The surface that the binder covered was a patch of aromatic and aliphatic side chains, bordered by loops rich in aspartate and glutamate. It belonged to the FKBP-type PPIase domain of trigger factor from Finegoldia magna, and the binder was an antibody Fv. Every structure and outcome here was predicted, and none rested on a measurement of binding.

The target sequence was: NDTVSINFKGFVDDKAFDGGEAEDYELVLGSHTFIPGFEEQIVGHNAGDEFDVNVKFPEDYHEDSLKGKDAKFECKINSIKEKVLP

The starting antibody was: VH: QVQLQQSGPGLVKPSQTLSLTCGISGDSVSRRYMAWNWLRQSPSRGLEWLGRTYYSSSWHNDYAVSMKSRITINPDTSRNQFSLQLNSVTPEDTAVYYCARSPSDLLFPRSVNFDVWGRGTLVTVSS VL: QSVLTQPPSASGTPGQRVTISCSGSSSNIRANEVNWYQQVPGKPPKLLIYYSKSRASGVSDRFSGSKSGTSASLAISGLQSEDEADYYCEAFDQSLDGHVFGGGTKLTVL

In silico complex, binder last:
């Protein structure tokens, strides 16, 4: 329900991979559009926290170099915005 | 090889609906982690992304904010194609329209790209 | 006006290295990767560079891309006459919730 502003940088086999980093990315928690396990590992963190997220790319992912690979994302939460209701 | 083949009329009168179709060979409109896009190009506004359709557990559409009130993009799995409908056109909608394939960005900050393009269809909006 | 800013033209002689800049903002290039497209007159754009620095399949290693802060750059080394084309940068913009393009750079090979 909340929107999280997050920085992240992804690694496969301890090497950063193209397309795996972002700064000030706005992630809406509960959207379920991200790779399984990613959103769940953000829950419970506060603004300013730095932590790792560990996930596995789907075997049928569109990028051949990432299919089925384990990935680690170094993450930092910049801010958390509650969903605004009228 | 994936190829996109566009069809549709090149002349549309103001206030009417612009309709185009994009056929797909060598891939499936319902392929996971792929999205099917419409874009356009004009001298005055350059290249513009209009929207996309893709399948992820169900069908989804994303439309450019500026186009949301007038645009519909529909897949047709039986014919392996997807369409563009743009309502209430004006001469400012005159452009070359392209269909294009992109990854469906499920993970990262929409670091998608348009890796296969149709040839383009000039659509002129004129009385 | 284009959301991403590119010089309207660039030029070089065969064998030279040329660069084409692309300037954006925190809502697009800083937050998201940059793609580059080549367009020969009368034809659709063709993907050259994705994820800011990865070359698309079949694209010569004479083409390279980079990104820093809110800016990106396309470099073409060993310039050849067939490189004469329009070049566009592109990125997703979070504030507009959509893809945005530069205005294009017309490259002339002298």
């Amino acid at each position: 329900n909340d929107t999280v502003s997050i920085n992240f940088k992804g690694f496969v086999d301890d090497k950063a991979f193209d397309g795996g980093e972002a700064e000030d990315y706005e992630l809406v928690l509960g959207s379920h559009t991200f790779i399984p396990g990613f959103e769940e590992q953000i829950v419970g963190h506060n603004a300013g926290d730095e932590f790792d997220v560990n996930v596995k790319f789907p075997e049928d992912y569109h990028e051949d170099s990432l299919k089925g690979k384990d990935a680690k994302f170094e993450c930092k939460i910049n801010s958390i915005k509650e969903k605004v209701l009228p | 090889q994936v190829q996109l083949q566009q069809s549709g009329p090149g002349l549309v009168k103001p206030s009417q609906t612009l309709s185009l179709t994009c056929g797909i060979s060598g891939d499936s409109v319902s392929r996971r982690y792929m999205a099917w896009n419409w874009l356009r190009q004009s001298p005055s506004r350059g290249l513009e992304w209009l929207g996309r359709t893709y399948y992820s557990s169900s069908w989804h559409n994303d439309y450019a904010v500026s186009m949301k009130s007038r645009i519909t993009i529909n897949p047709d799995t039986s014919r392996n194609q997807f369409s563009l409908q743009l309502n209430s056109v004006t001469p400012e909608d005159t452009a070359v329209y392209y269909c294009a394939r992109s990854p469906s960005d499920l993970l990262f900050p929409r670091s998608v790209n348009f890796d296969v393009w149709g040839r383009g269809t000039l659509v002129t909006v004129s009385s | 006006q284009s959301v991403l800013t590119q010089p309207p033209s660039a030029s070089g002689t065969p064998g030279q290295r040329v660069t084409i800049s692309c300037s954006g903002s925190s809502s697009n290039i800083r937050a998201n990767e940059v793609n580059w497209y080549q367009q020969v007159p009368g034809k659709p754009p063709k993907l050259l560079i994705y994820y800011s620095k990865s070359r698309a399949s079949g694209v010569s290693d004479r083409f390279s891309g980079s990104k820093s802060g809110t800016s990106a750059s396309l470099a073409i080394s060993g310039l050849q006459s067939e490189d004469e084309a329009d070049y566009y940068c592109e990125a997703f913009d979070q504030s507009l919730d959509g893809h945005v393009f530069g205005g294009g750079t017309k490259l002339t090979v002298l």

Numbering ran sequentially along each chain, with no antibody scheme. Antibody residues carry the label heavy or light, and all others are the target's.

At the start, heavy Leu107, heavy Phe108 and heavy Pro109 in CDR-H3 covered the hydrophobic patch, while heavy Tyr33 lay along the loop from Pro58 to His62. The light chain met the acidic border at Asp18, Glu23 and Asp24. Each mutant was built on the best design so far, the baseline, and compared with it.

Light Tyr51Arg + light Lys53Asn came out behind in the prediction. In CDR-L2, the tyrosine had rested against Asp18 and Gly19, and the lysine had formed a salt bridge with Asp18. The mutant could not be placed reliably on the target, so the loss of those contacts was only a plausible cause.

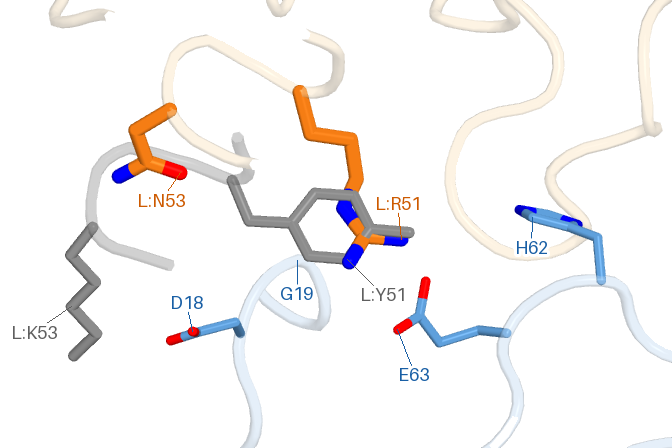
Light Tyr51Arg + light Lys53Asn near target Asp18 and Gly19, with old side chains in gray, new ones in orange and target residues in blue. Throughout, dashed lines are the polar contacts of just the one model drawn; the text follows the consensus of the predictions, so the two can differ.

Heavy Arg32Asn + heavy Phe108Asn finished about level with the baseline and was not kept. In CDR-H1, a salt bridge to Asp60 became a hydrogen bond. In CDR-H3, a ring against Phe8 and Phe73 gave way to an asparagine that only grazed Tyr25 and Phe34. The antibody shifted and gained hydrogen bonds to His62, Tyr61 and Glu26, which may have offset the lost packing.

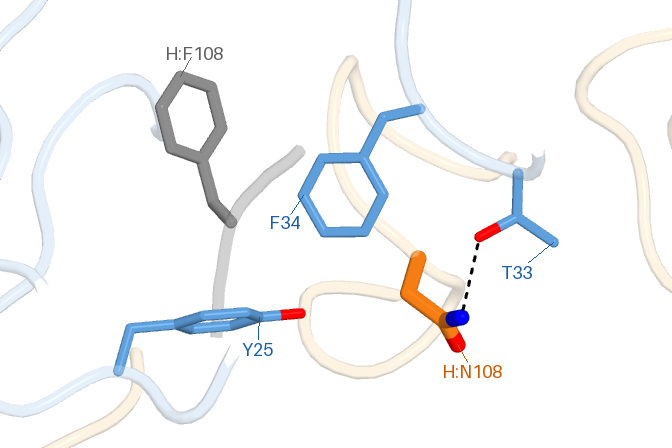
Heavy Phe108Asn near target Tyr25, Thr33 and Phe34, with the old binder laid onto the new pose.

With heavy Ser111Thr + light Tyr50Phe, the prediction hardly moved, and the baseline stayed. Neither side chain at heavy position 111 held a lasting contact, and the light framework tyrosine had merely brushed Glu63. Conservative changes on the fringe apparently mattered little.

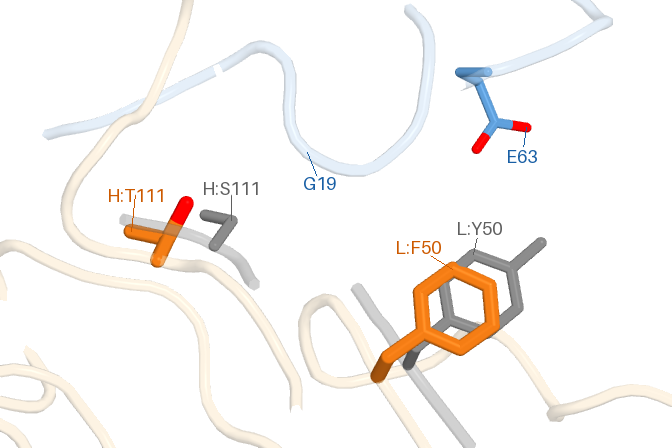
Heavy Ser111Thr + light Tyr50Phe, with target Gly19 and Glu63.

Heavy Tyr33His + light Arg30Asn fell far behind. The tyrosine had spread across Pro58, Asp60, Tyr61 and His62, and the CDR-L1 arginine had paired with Glu23 and Asp24. No dependable pose emerged for the mutant. Either the smaller ring or the missing positive charge could have been responsible, or both.

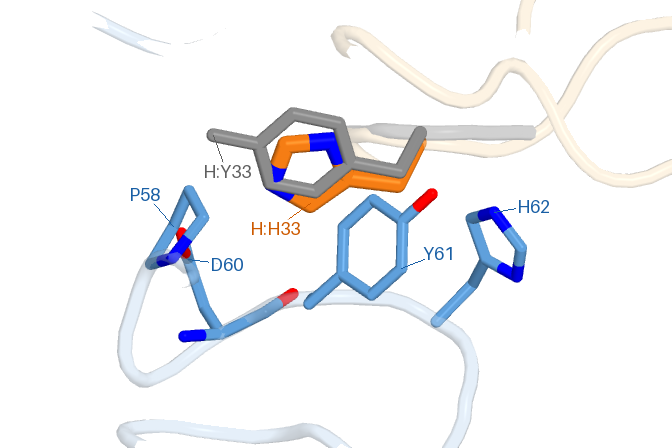
Heavy Tyr33His, laid onto the earlier design's pose, beside target Pro58, Asp60, Tyr61 and His62.

Heavy Ser104Leu + heavy Leu106Phe + heavy Leu107Phe came out ahead and became the baseline. The pose shifted, and heavy position 104, previously without a stable partner, made a backbone hydrogen bond to His62. Heavy Phe106 kept the backbone bond to Phe34, lost the one to Ile35 and leaned on Tyr61. Heavy Phe107 stayed against Ile35 and exchanged Phe57 for Phe73. Larger rings plausibly suited this aromatic patch, though no single substitution could be credited.

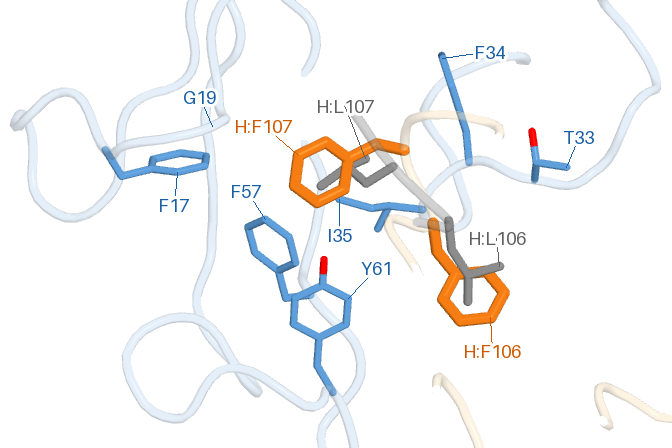
Heavy Leu106Phe + heavy Leu107Phe among target Phe34, Ile35, Phe57 and Tyr61.

The prediction put heavy Phe108Ile + light Gln94Tyr behind this new baseline. Heavy Phe108 now lay against Tyr25, and isoleucine did likewise. In CDR-L3, however, the glutamine had touched Glu26 and hydrogen-bonded to its backbone, whereas tyrosine found no lasting partner. That lost bond seemed the likelier cause.

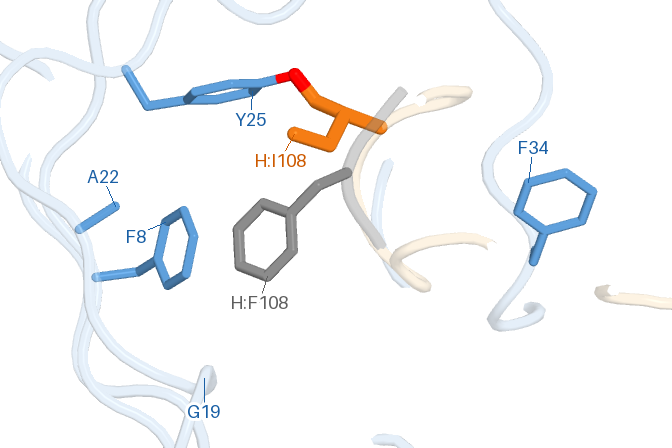
Heavy Phe108Ile near target Phe8, Tyr25 and Phe34.

Heavy Phe108Arg, on its own, came out roughly even, so phenylalanine remained. Arginine rested against Tyr25 as the ring had, suggesting that this contact did not require an aromatic side chain.

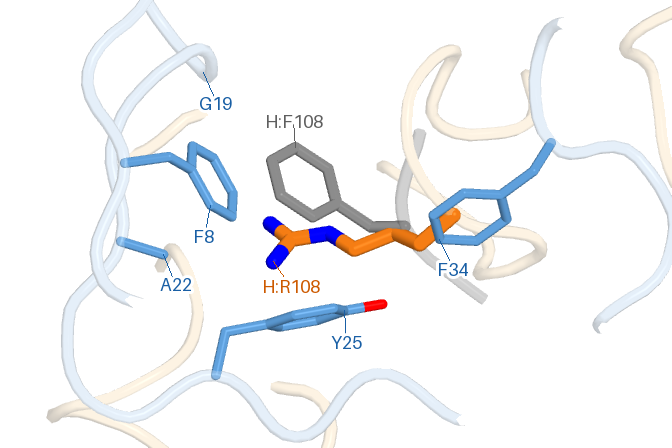
Heavy Phe108Arg near target Phe8, Tyr25 and Phe34.

Heavy Pro109Arg moved ahead in the prediction and was carried forward. Proline had only skimmed Phe34, while arginine formed a hydrogen bond to the backbone of Glu26. Its neighbours adjusted: heavy Phe107 traded Phe73 for Leu27, and heavy Phe108 reached Thr33. Proline restricts the backbone and cannot donate a hydrogen bond, so the gain may have come from the new bond, a freer loop, or both.

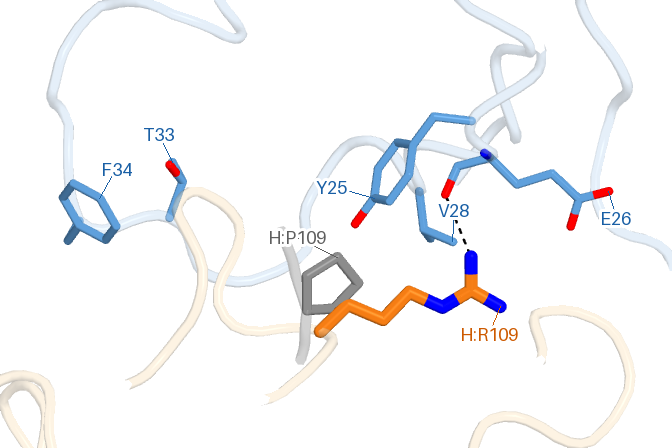
Heavy Pro109Arg beside target Tyr25, Glu26, Thr33 and Phe34.

Heavy Tyr33Arg + heavy Arg110Lys + light Lys53Tyr landed far behind. Heavy Tyr33 had covered Pro58, Asp60 and Tyr61, heavy Arg110 had lain on Tyr25, and light Lys53 had by then scarcely reached Asp18. The mutant's placement was too uncertain to reveal new contacts. Suspicion again fell on removing heavy Tyr33, though the accompanying substitutions left that unproven.

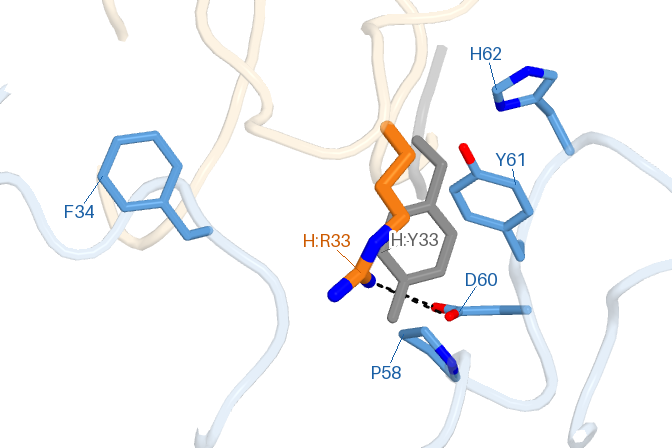
Heavy Tyr33Arg with target Pro58, Asp60, Tyr61 and His62.

The single substitution heavy Asp105Ile also came out far behind. The aspartate had held no stable contact, and isoleucine just brushed Tyr61, so direct contacts did not explain the drop. Elsewhere, heavy Phe107 lost Leu27 and light Gln94 let go of Glu26. Perhaps the aspartate had helped CDR-H3 hold a shape that the surrounding interface relied on.

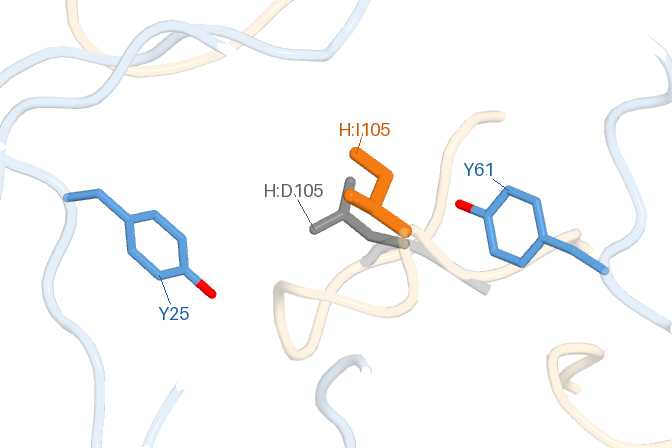
Heavy Asp105Ile near target Tyr25 and Tyr61.

Heavy Ser58Glu + light Ala31Ser came out ahead, and both substitutions entered the baseline. Heavy position 58, in CDR-H2, had no persistent contact before or after. In CDR-L1, the alanine had sat loosely beside the stretch from Ala22 to Tyr25. Serine hydrogen-bonded to the backbone of Glu23 and Asp24, and neighbouring light Arg30 gained a salt bridge with Glu23. The added hydroxyl offered the more visible explanation, although it was not tested alone.

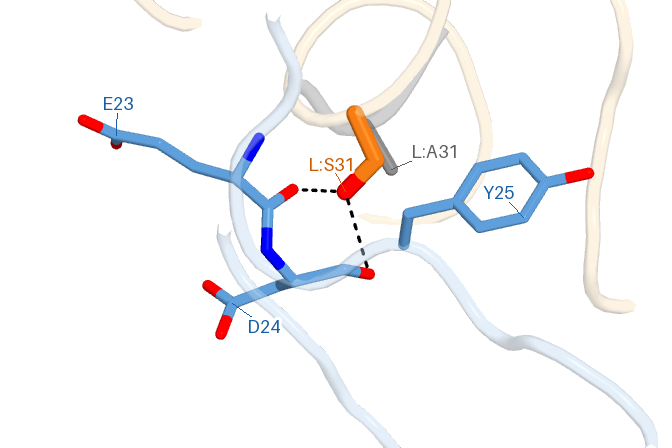
Light Ala31Ser beside target Glu23, Asp24 and Tyr25.

Heavy Asp105Trp + heavy Phe107Met ended up behind. Where aspartate had made only glancing contacts, tryptophan pressed on Phe8 and Tyr25 and bonded to the backbone of Gly19. Heavy Phe107 by now sat among Phe8, Tyr25, Leu27 and Phe38, and methionine kept all but Leu27. Heavy His60 also lost His32, and light Arg30 lost its bridge to Glu23. The tryptophan's new contacts apparently did not repay what was disturbed.

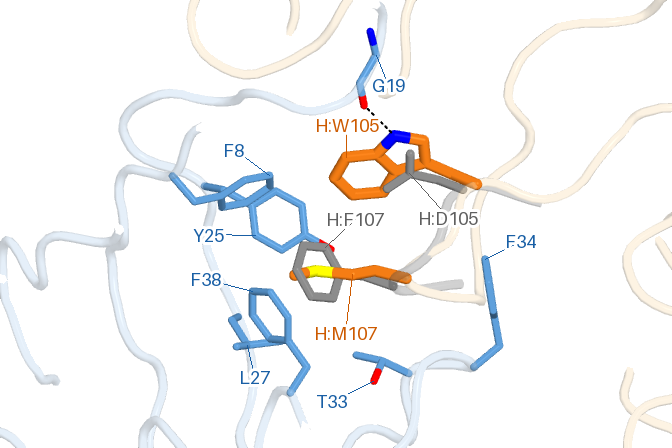
Heavy Asp105Trp + heavy Phe107Met among target Phe8, Gly19, Tyr25, Leu27 and Phe38.

Heavy Phe106Leu + light Ser31Ala, which restored two starting residues, dropped far behind in the prediction. The phenylalanine had come to lie against Phe8, Gly20, Ile35, Phe57 and Phe73, and the smaller leucine missed Phe8 and Gly20. Alanine gave up the hydrogen bonds to Glu23 and Asp24. Both losses were credible causes, and their shares could not be separated.

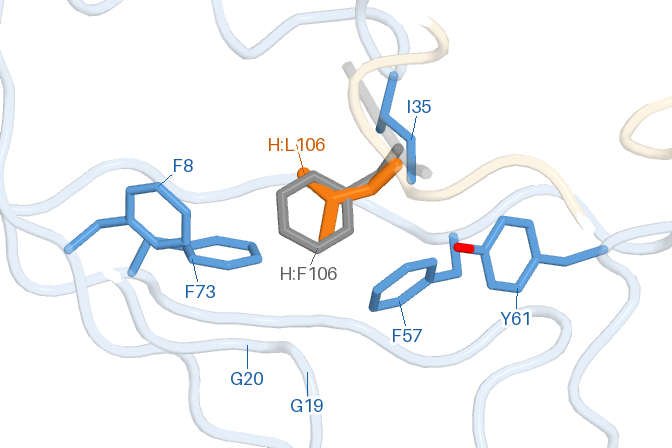
Heavy Phe106Leu among target Phe8, Gly20, Ile35, Phe57 and Phe73.

For heavy Asp105Leu + light Tyr51Met, the result was again far behind the baseline. Leucine only grazed Gly19 and Tyr61, while methionine preserved the tyrosine's contacts with Asp18 and Gly19. Other antibody residues lost their hold on His32, Leu27 and Glu23. Heavy Phe107 had now parted from Leu27 with every replacement of heavy Asp105, consistent with an indirect structural role for the aspartate.

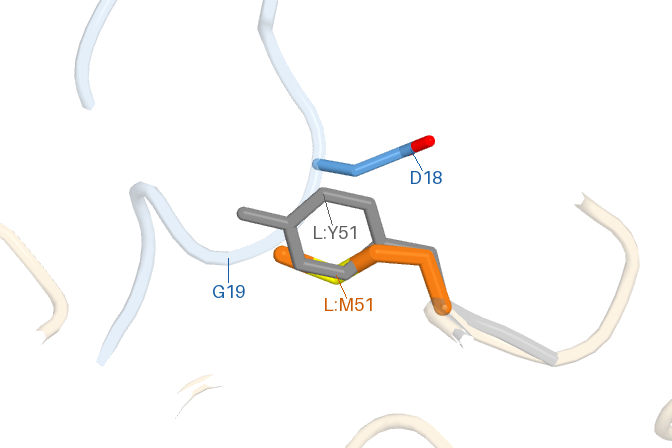
Light Tyr51Met beside target Asp18 and Gly19, with the old binder laid onto the new pose.

Heavy Arg110Ile + light Ser31His trailed far behind. Isoleucine retained the arginine's contact with Tyr25. Histidine touched and hydrogen-bonded to Asp24, but the serine's bonds to the target backbone disappeared, as did the salt bridge from light Arg30 to Asp24. The ring may have been too bulky there, and removing a positive charge near an acidic surface may also have hurt.

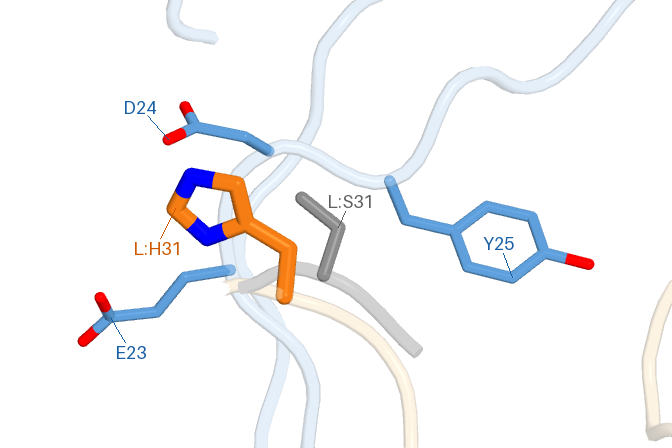
Light Ser31His beside target Glu23, Asp24 and Tyr25.

The best design overall carried heavy Ser58Glu + heavy Ser104Leu + heavy Leu106Phe + heavy Leu107Phe + heavy Pro109Arg + light Ala31Ser. It came out far ahead of the start in the prediction, with a confidently modelled interface.

Its sequence was: VH: QVQLQQSGPGLVKPSQTLSLTCGISGDSVSRRYMAWNWLRQSPSRGLEWLGRTYYSSEWHNDYAVSMKSRITINPDTSRNQFSLQLNSVTPEDTAVYYCARSPLDFFFRRSVNFDVWGRGTLVTVSS VL: QSVLTQPPSASGTPGQRVTISCSGSSSNIRSNEVNWYQQVPGKPPKLLIYYSKSRASGVSDRFSGSKSGTSASLAISGLQSEDEADYYCEAFDQSLDGHVFGGGTKLTVL

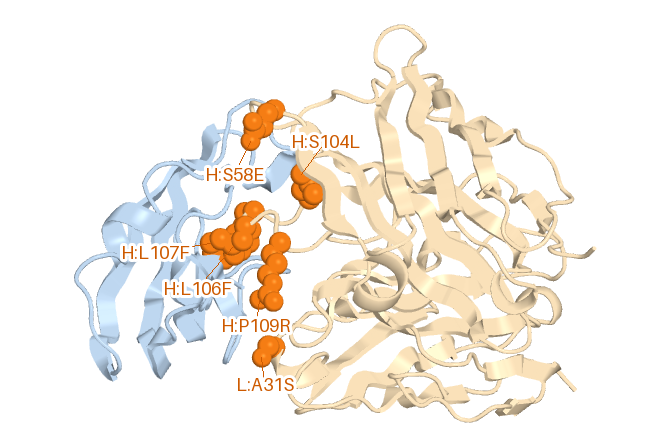
The whole final complex, with the target in pale blue, the binder in pale orange and the side chains that differ from the start as orange spheres.

What the predictions favored against this target was an aromatic centre with polar contacts around it. Phenylalanines at heavy positions 106 and 107 covered the patch around Phe8, Leu27, Ile35 and Phe73, while heavy position 108 was more tolerant. Along the target backbone from Glu23 to Glu26, the preference was for hydrogen-bond donors: arginine at heavy 109, a small serine at light 31 and glutamine at light 94. The best design also kept heavy Tyr33 against the Pro58 loop, light Tyr51 against Asp18 and Gly19, and the positive charge of light Arg30 beside Glu23 and Asp24.

The predictions argued against trimming the central rings, putting bulky side chains in place of those donors, or replacing heavy Tyr33, although that evidence came from combined substitutions. They also disfavored hydrophobic replacements for heavy Asp105, a residue that appeared worth keeping even though it hardly touched the target.